Engineer: The target is the hinge domain of structural maintenance of chromosomes protein 4 from Saccharomyces cerevisiae. The binder is an antibody Fv, numbered sequentially along each chain.

Target: NGFHGRLGDLGVIDDSFDVAISTACPRLDDVVVDTVECAQHCIDYLRKNKLGYARFILLDRLRQFNLQPISTPENVPRLFDLVKPKNPKFSNAFYSVLRDTLVAQNLKQANNVA

Starting design: VH: EVQLVQSGAEVKKPGASVKVSCKASGYTLTDHKMHWVRQAPGQGLEWIGYINPKNGKTTYRRKFQGRVTMTADTSTSTVYMELSSLRSEDTAVYYCARALTELNALDYWGQGTLVTVSS VL: DVQVTQSPSSLSASVGDRVTITCRSSQSDPLTIEAVYASWYLHKPGKAPQLLIYEVSDRASGVPDRFSGSGSGTDFTLTISSLQPEDFATYYCQQSPPNSSTFGQGTKVEIK

Predicted structure:
């Protein structure tokens, strides 16, 4: 019915980055669904059952992003490039959340790329 | 009985800072987030941000980022809001308000602190 | 940036009238939709705001049952079934995702 689950569960990442990316990217808890109609049904369910807050990423509303690699200061990797989506159709959803966010390895590097 | 008692009115010149206190009683300060909301003359309520007194974590509305600092002193059960680089449009009544739950409804409010910024 | 809009901005009414105020949010991100919750406040000059309704429809402690809340999607409604003299005030809705909050512009309810 167009429900795919939590964005963070739709991809894999090296365990060494797990805590950092989870802390830096709270939108990994967003729920991926196909349509507004599916999201609305889920919202009605959440409210009826007092289950709290959720945000839904609408796959049918995502634009085609330019997912190509970019040049980065000090060759710092993007978070987006560190995630392997379980299905290619989720790549745009991951980019919509992560964009070109960079991963710093130390304080000096973070100051340069911030 | 839950009470939030705020510090008294302040008159400041543009460019100065103001620090408003909010003393909580009747509950454990660290059990609830504390929000700050203001109302300028003739205007509606404007959310400024909150502090979680348990861990000191703050979240500010983007408009105030860089000018506002919220702190909590659990030993005195008091939360503070400091607003710097004051302008005349910062003239307002400033309220502290306690969040009822994680969904941020504000069940108890302080009496308000009038801050007047005049040249 | 979510904007919250109340309708009407003001109204005139008599004691005993039924009053309905609506509150809706704009989505600033067209790629998402949120399960947000609304709260409603009463505010009189010189006094602190008073929570009336939280989590869309739950009345706060001590709030008379003439106040009720309802909602669907991002559209929420406060209803006062029979206005009393103490109800002439400004009413605000608040919609809050976990890490932010936005108040509507307010609805002033005046005596006719």
């Amino acid at each position: 019915n167009g429900f795919h689950g939590r964005l963070g569960d739709l991809g894999v990442i090296d365990d060494s980055f797990d805590v950092a990316i989870s802390t830096a990217c709270p939108r990994l808890d967003d729920v991926v669904v196909d349509t507004v109609e599916c999201a609305q049904h889920c919202i009605d369910y959440l409210r009826k059952n007092k289950l709290g807050y959720a945000r839904f990423i609408l796959l049918d509303r995502l634009r085609q992003f330019n997912l190509q690699p970019i040049s980065t200061p000090e060759n710092v990797p993007r978070l987006f490039d560190l995630v392997k989506p379980k299905n290619p159709k989720f790549s745009n959803a991951f980019y919509s959340v992560l964009r070109d966010t960079l991963v710093a390895q130390n304080l000096k590097q973070a100051n340069n790329v911030a | 009985e839950v009470q939030l008692v705020q510090s008294g009115a302040e008159v400041k010149k543009p460019g100065a800072s103001v620090k408003v206190s909010c003393k909580a009683s009747g509950y454990t300060l660290t059990d609830h987030k504390m929000h700050w909301v203001r109302q300028a003359p003739g205007q509606g309520l404007e959310w400024i941000g909150y502090i979680n007194p348990k861990n000191g974590k703050t979240t500010y509305r983007r408009k105030f980022q860089g000018r506002v600092t919220m702190t909590a002193d659990t030993s005195t059960s008091t939360v503070y809001m400091e607003l710097s680089s004051l302008r005349s449009e910062d003239t307002a009544v400033y309220y502290c308000a306690r969040a009822l739950t994680e969904l941020n409804a504000l069940d108890y409010w302080g009496q308000g602190t009038l801050v007047t910024v005049s040249s | 940036d979510v904007q919250v809009t109340q309708s009407p901005s003001s109204l005139s009414a008599s004691v005993g009238d039924r009053v309905t105020i609506t509150c809706r949010s704009s989505q600033s991100d067209p790629l998402t939709i949120e399960a947000v919750y609304a709260s409603w406040y009463l505010h009189k000059p010189g006094k602190a705001p008073q929570l009336l309704i939280y989590e869309v429809s739950d009345r706060a402690s001590g709030v008379p049952d003439r106040f009720s809340g309802s909602g669907s999607g991002t559209d929420f409604t406060l209803t006062i079934s029979s206005l009393q003299p103490e109800d002439f005030a400004t009413y605000y809705c608040q919609q809050s995702p976990p890490n932010s909050s936005t108040f509507g512009q307010g609805t002033k309810v005046e005596i006719k």

How does the design sit?

Analyst: These structures and outcomes are computed predictions, with no binding measurements behind them. VL CDR-L1 runs along a target strand, with VL L31, I33 and A35 forming backbone hydrogen bonds to target L58, F56 and A54. VL Y37 lies against target R47 and G52, and VL P97 and P98 meet target Y53. VL D29, E34 and D58 form salt bridges with target R27, R55 and K50, respectively.

Engineer: Take VH L103F with VL A35I. The leucine has no steady contact, and the alanine touches target I43.

Analyst: The mutant ranks level with the start, which stays. VH F103 reaches target K50, G52 and Y53, and VL I35 adds target L46, R47, Y53 and A54. VL I33 and E34 lose some contacts, which may offset that packing.

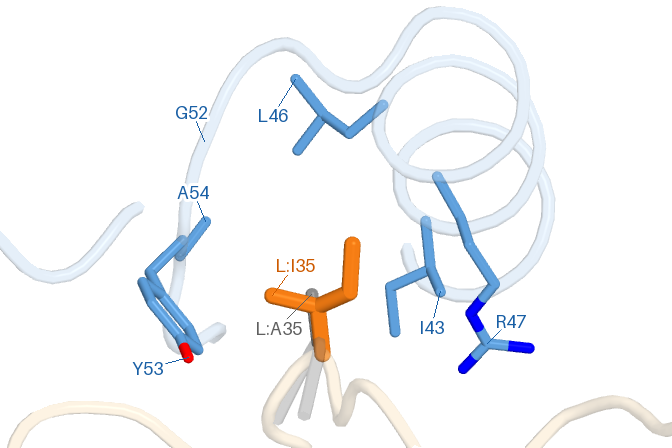
VL A35I is shown near target I43, L46 and R47, with the old side chain gray, the new one orange and target residues blue. These views use one predicted model apiece and draw its polar contacts as dashes; only those that persist from model to model count as bonds in the text.

Engineer: What about VL L31V/Y37S? The leucine rests on target R61 and L62, and the tyrosine covers target R47 and hydrogen-bonds to the G52 backbone.

Analyst: It underperforms the start in silico. Valine keeps the leucine's contacts while serine keeps none of the tyrosine's, so losing the ring is the likelier cause.

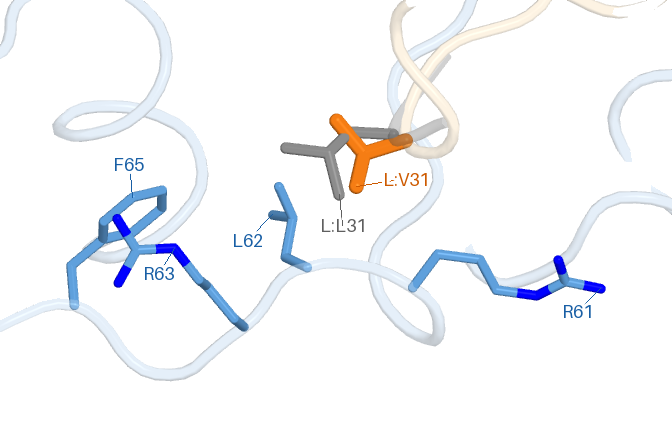
VL L31V is shown beside target R61 and L62.

Engineer: And VL L31D/Y37I, replacing the same two residues?

Analyst: That is a predicted loss against the start. Aspartate preserves the contacts at VL 31, but isoleucine only grazes target R47. A branched hydrophobic side chain seems a poor substitute for a flat ring that can also donate a hydrogen bond.

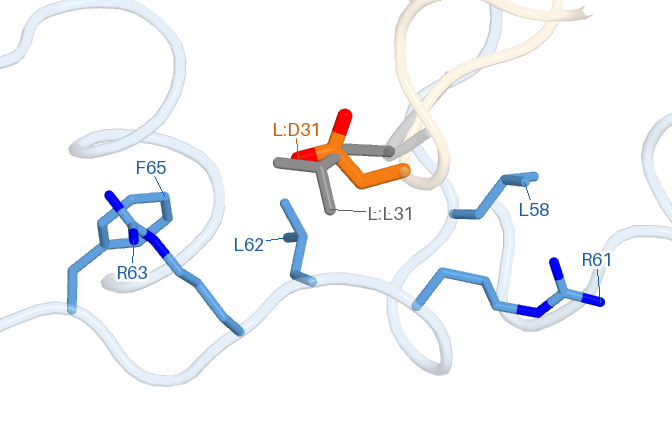
VL L31D is shown with target L58, R61 and L62.

Engineer: Suppose VH L103F comes with VL L31E. The first leucine has no steady partner, and the second lies on target R61 and L62.

Analyst: This outperforms the start in silico and becomes the running best. VL E31 keeps the old contacts and adds a salt bridge to target R63 and a hydrogen bond to its backbone. VH F103 settles against target G52 and Y53. Reaching the positive arginine plausibly helps, though neither edit is tested alone.

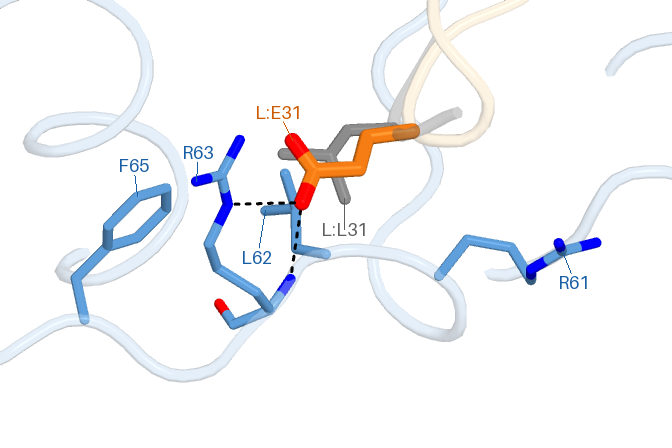
VL L31E is shown with target R61, L62 and R63.

Engineer: On that design, what does VL I33V/P98I do? The isoleucine touches target I43, F56 and L58, and the proline touches target Y53.

Analyst: The ranking is about the same, so neither edit is kept. Both new residues retain the old partners, suggesting that the hydrophobic patch around VL 33 accepts a slightly smaller side chain.

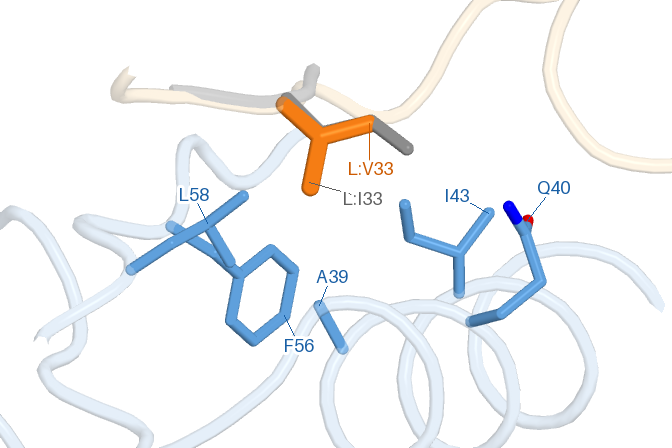
VL I33V is shown among target I43, F56 and L58.

Engineer: How about VH F103T with VL P98S? Both old residues contact target Y53, and the phenylalanine also meets target G52.

Analyst: Predicted affinity is essentially unchanged, and the running best stands. Serine still meets target Y53, while threonine only brushes it. The ring at VH 103 therefore looks dispensable here.

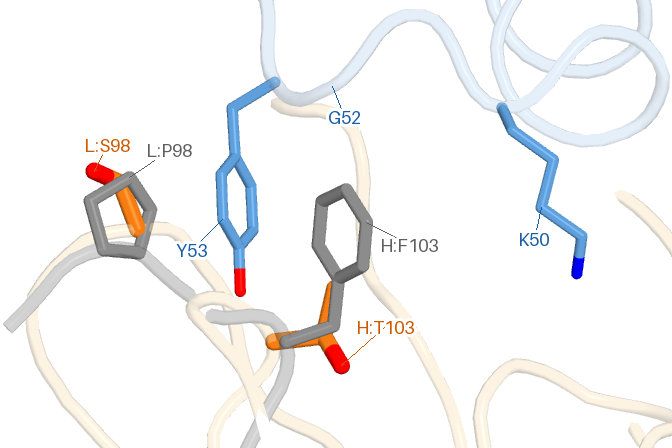
VH F103T and VL P98S are shown around target G52 and Y53.

Engineer: VL E55 and D58 each form a salt bridge with target K50. What happens with VL E55Q/D58V?

Analyst: The pair is expected to reduce affinity. Neither replacement holds a steady contact, probably because neutral side chains offer the lysine little attraction. Their separate contributions are unknown.

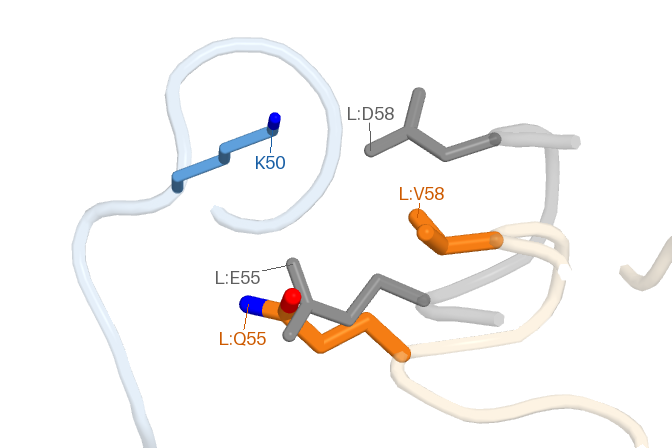
VL E55Q/D58V is shown with target K50.

Engineer: Consider VL P30D/V36T. The proline skims target L58 and R61, and the valine's backbone hydrogen-bonds to target R47.

Analyst: It roughly ties the running best and is set aside. Aspartate stays peripheral, forming no salt bridge with target R61. Threonine loses the bond to target R47, though a new one between VL S72 and target D44 may compensate.

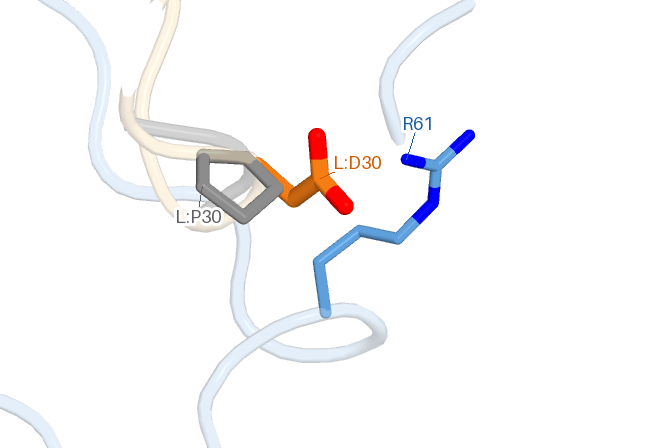
VL P30D is shown near target R61.

Engineer: And VL E31W/I33L? The glutamate engages target R61 through R63, and the isoleucine sits among target I43, F56 and L58.

Analyst: There is no clear predicted change, so the running best stays. Tryptophan gives up the salt bridge but spreads over target R61, L62, R63, F65 and S96. Leucine packs only against target I43, and both backbone pairings survive. Broader packing may stand in for the charge pair.

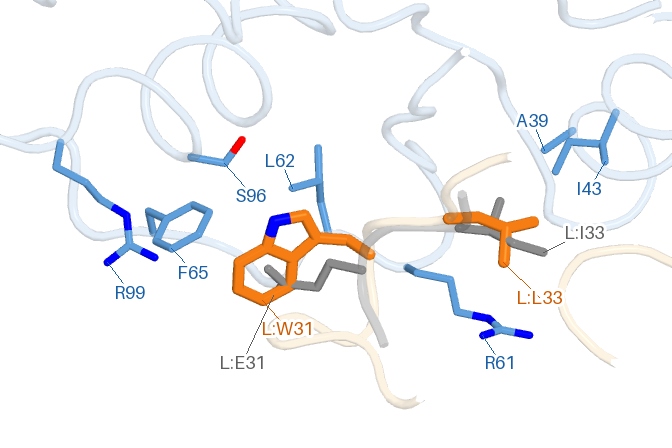
VL E31W/I33L is shown with target I43, R61, L62 and F65.

Engineer: What of VL V36Y/E55W? The valine bonds to target R47 through its backbone, and the glutamate pairs with target K50.

Analyst: It ranks worse than the running best. Tyrosine keeps the backbone bond, while tryptophan lies against target K50 and G52 without a salt bridge. Both mutants that remove the charge at VL 55 lose ground, suggesting that it matters, although each carries another edit.

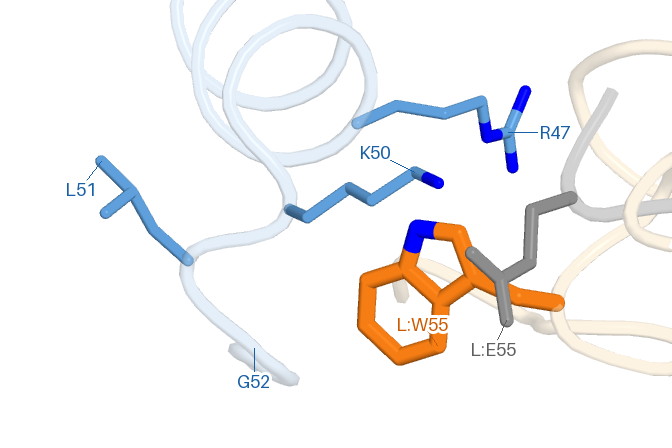
VL E55W is shown beside target K50 and G52.

Engineer: How does VL A35I/N99Y fare? The alanine packs against target I43, and the asparagine has no stable contact.

Analyst: It comes out about even in silico and is not carried forward. Isoleucine again extends to target L46, R47, Y53 and A54, and tyrosine finds no partner. The contacts don't explain why the added packing brings no gain.

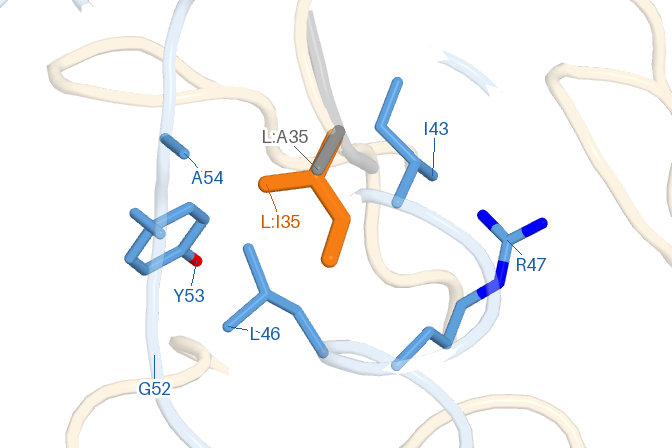
VL A35I is shown with target I43, L46, R47 and A54.

Engineer: Take VH E102R with VL Y37W. The glutamate's backbone bonds to target Y53, and the tyrosine lies over target R47, G52 and Y53.

Analyst: This ranks alongside the running best without replacing it. The backbone bond at VH 102 survives the charge reversal. Tryptophan keeps the tyrosine's packing and its bond to target G52, and adds target K50. Unlike serine or isoleucine, another aromatic hydrogen-bond donor appears to serve.

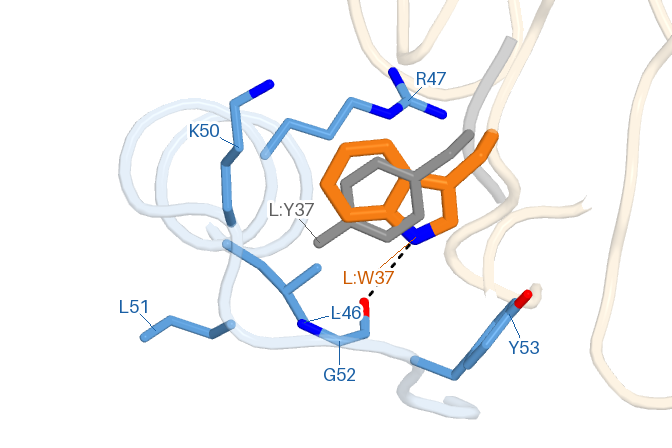
VL Y37W is shown against target R47, K50, G52 and Y53.

Engineer: What about VL T32L/S96I? The threonine touches target F56 and I57, and the serine's backbone bonds to target Y53.

Analyst: It underperforms the running best in silico. Leucine contacts target R27 and I57, and isoleucine has no steady partner. VH F103 and VL Y37 also lose their packing against target Y53, so disturbance there or along the strand could be responsible.

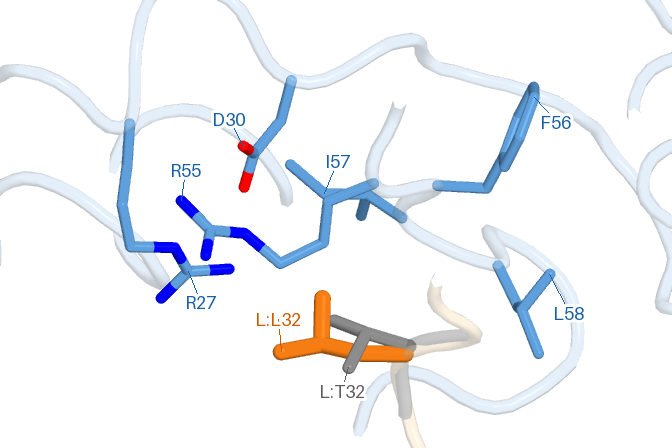
VL T32L is shown with target R27, F56 and I57.

Engineer: And VH N104H with VL P98R? The asparagine brushes target Y53, and the proline rests against it.

Analyst: That gives a predicted gain and a new running best. Histidine remains in only light contact, while arginine keeps the packing and hydrogen-bonds to the backbone of target Y53. The VL P97 backbone also gains a bond to that tyrosine. These bonds may explain the result, but the credit belongs to the pair.

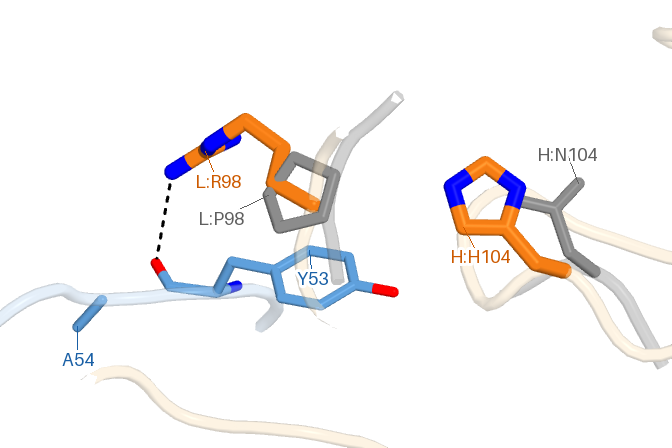
VL P98R and VH N104H are shown near target Y53 and A54.

Engineer: From there, consider VL A35I/A38P. VL A35 touches target I43 and pairs with the target A54 backbone, while VL A38 has no steady contact.

Analyst: The combination is expected to enhance affinity and becomes the running best. Isoleucine adds packing against target L46, R47, Y53 and A54, and proline just grazes target R47. Earlier mutants containing VL A35I were neutral, so the setting seems to matter. Perhaps proline restrains the loop in a useful shape.

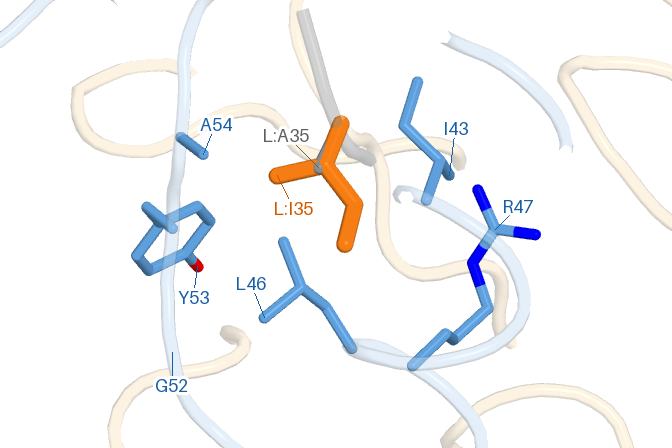
VL A35I is shown among target I43, L46, R47 and Y53.

Engineer: What does VL T32L/I35A do? The threonine now touches target R55 and I57, and the isoleucine has those contacts around target I43 and L46.

Analyst: The mutant ranks worse than the running best. Alanine's packing shrinks to target I43, and leucine trades target R55 for R27. The smaller side chain at VL 35 may cost something, but VL T32L has now appeared in two losing mutants and could also be the cause.

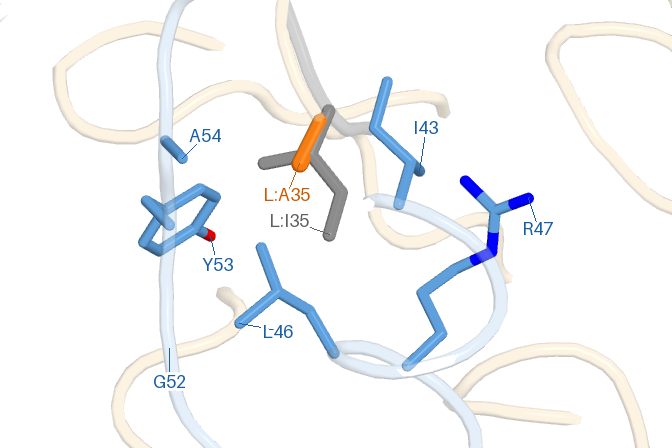
VL I35A is shown with target I43, L46 and R47.

Engineer: How about VL E31D/Y54E? The glutamate contacts target R61, L62 and R63, and the tyrosine has no regular partner.

Analyst: There is a slight predicted loss. Aspartate retains the backbone bond to target L58 and packing on L62, but loses both arginines, probably because it is one carbon shorter. VL E54 makes no steady contact.

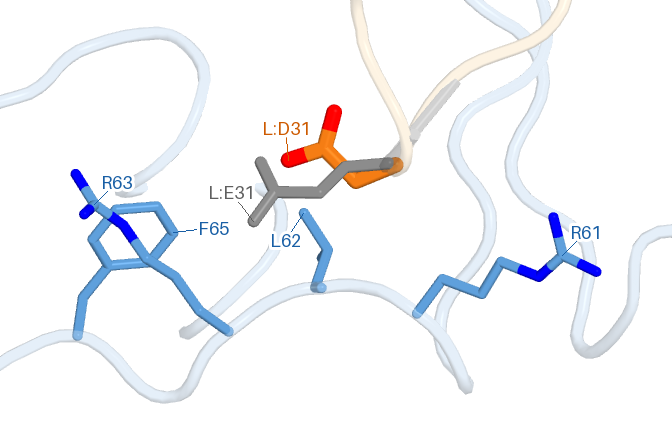
VL E31D is shown beside target R61, L62 and R63.

Engineer: And VL I35L/P38E? The isoleucine spans target I43, L46, R47, Y53 and A54, and the proline skims target R47.

Analyst: It ranks about the same, leaving the running best in place. Leucine keeps target I43, L46 and the backbone bond, and glutamate has no stable contact. Neither isoleucine nor proline seems uniquely required, which weakens the idea that loop stiffness matters.

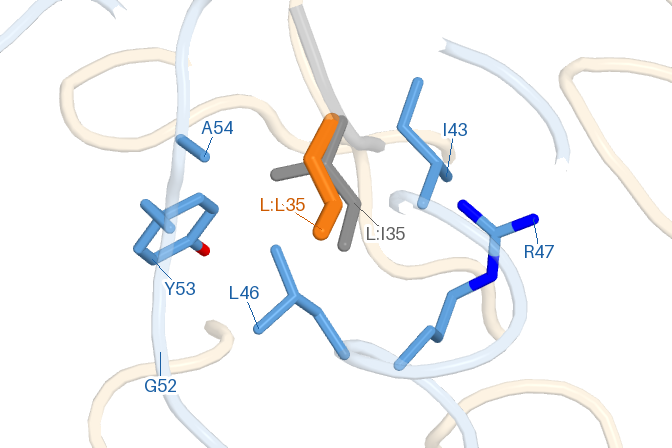
VL I35L is shown with target I43, L46 and A54.

Engineer: Which design is best overall?

Analyst: The one carrying VH L103F/N104H and VL L31E/A35I/A38P/P98R. It ranks far better than the start, and its interface is predicted with confidence.

Final design: VH: EVQLVQSGAEVKKPGASVKVSCKASGYTLTDHKMHWVRQAPGQGLEWIGYINPKNGKTTYRRKFQGRVTMTADTSTSTVYMELSSLRSEDTAVYYCARALTEFHALDYWGQGTLVTVSS VL: DVQVTQSPSSLSASVGDRVTITCRSSQSDPETIEIVYPSWYLHKPGKAPQLLIYEVSDRASGVPDRFSGSGSGTDFTLTISSLQPEDFATYYCQQSPRNSSTFGQGTKVEIK

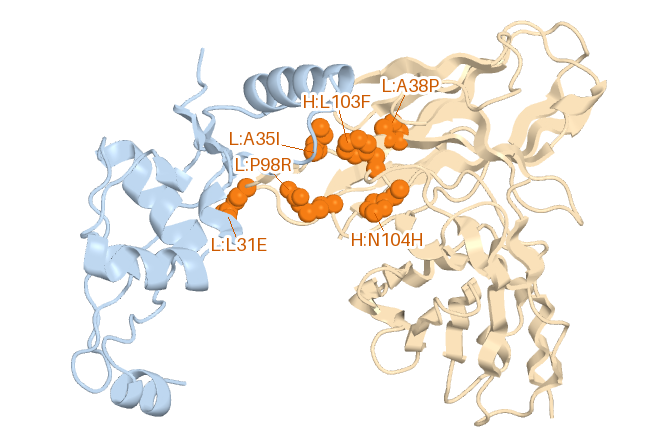
The whole final complex is shown with the target pale blue, the binder pale orange and side chains that differ from the start as orange spheres.

Engineer: What does this target want from a binder?

Analyst: The predictions favor a loop whose backbone pairs with target L58, F56 and A54 through VL 31, 33 and 35. VL 33 and 35 suit aliphatic side chains against target I43, though extra bulk at VL 35 does not reliably help. VL 31 does best when long enough to reach target R63, as glutamate and tryptophan are. VL 37 calls for an aromatic hydrogen-bond donor over target R47 and G52, and VL 55 and 58 for acids facing target K50. Around target Y53, VH 103 and VL 98 tolerate several side chains, with VL R98 and VH H104 favored together.

The predictions argue against removing the ring at VL 37, neutralizing the acids near target K50, shortening VL 31 to aspartate or placing leucine at VL 32. Because every mutant pairs two edits, each of these preferences is an inference.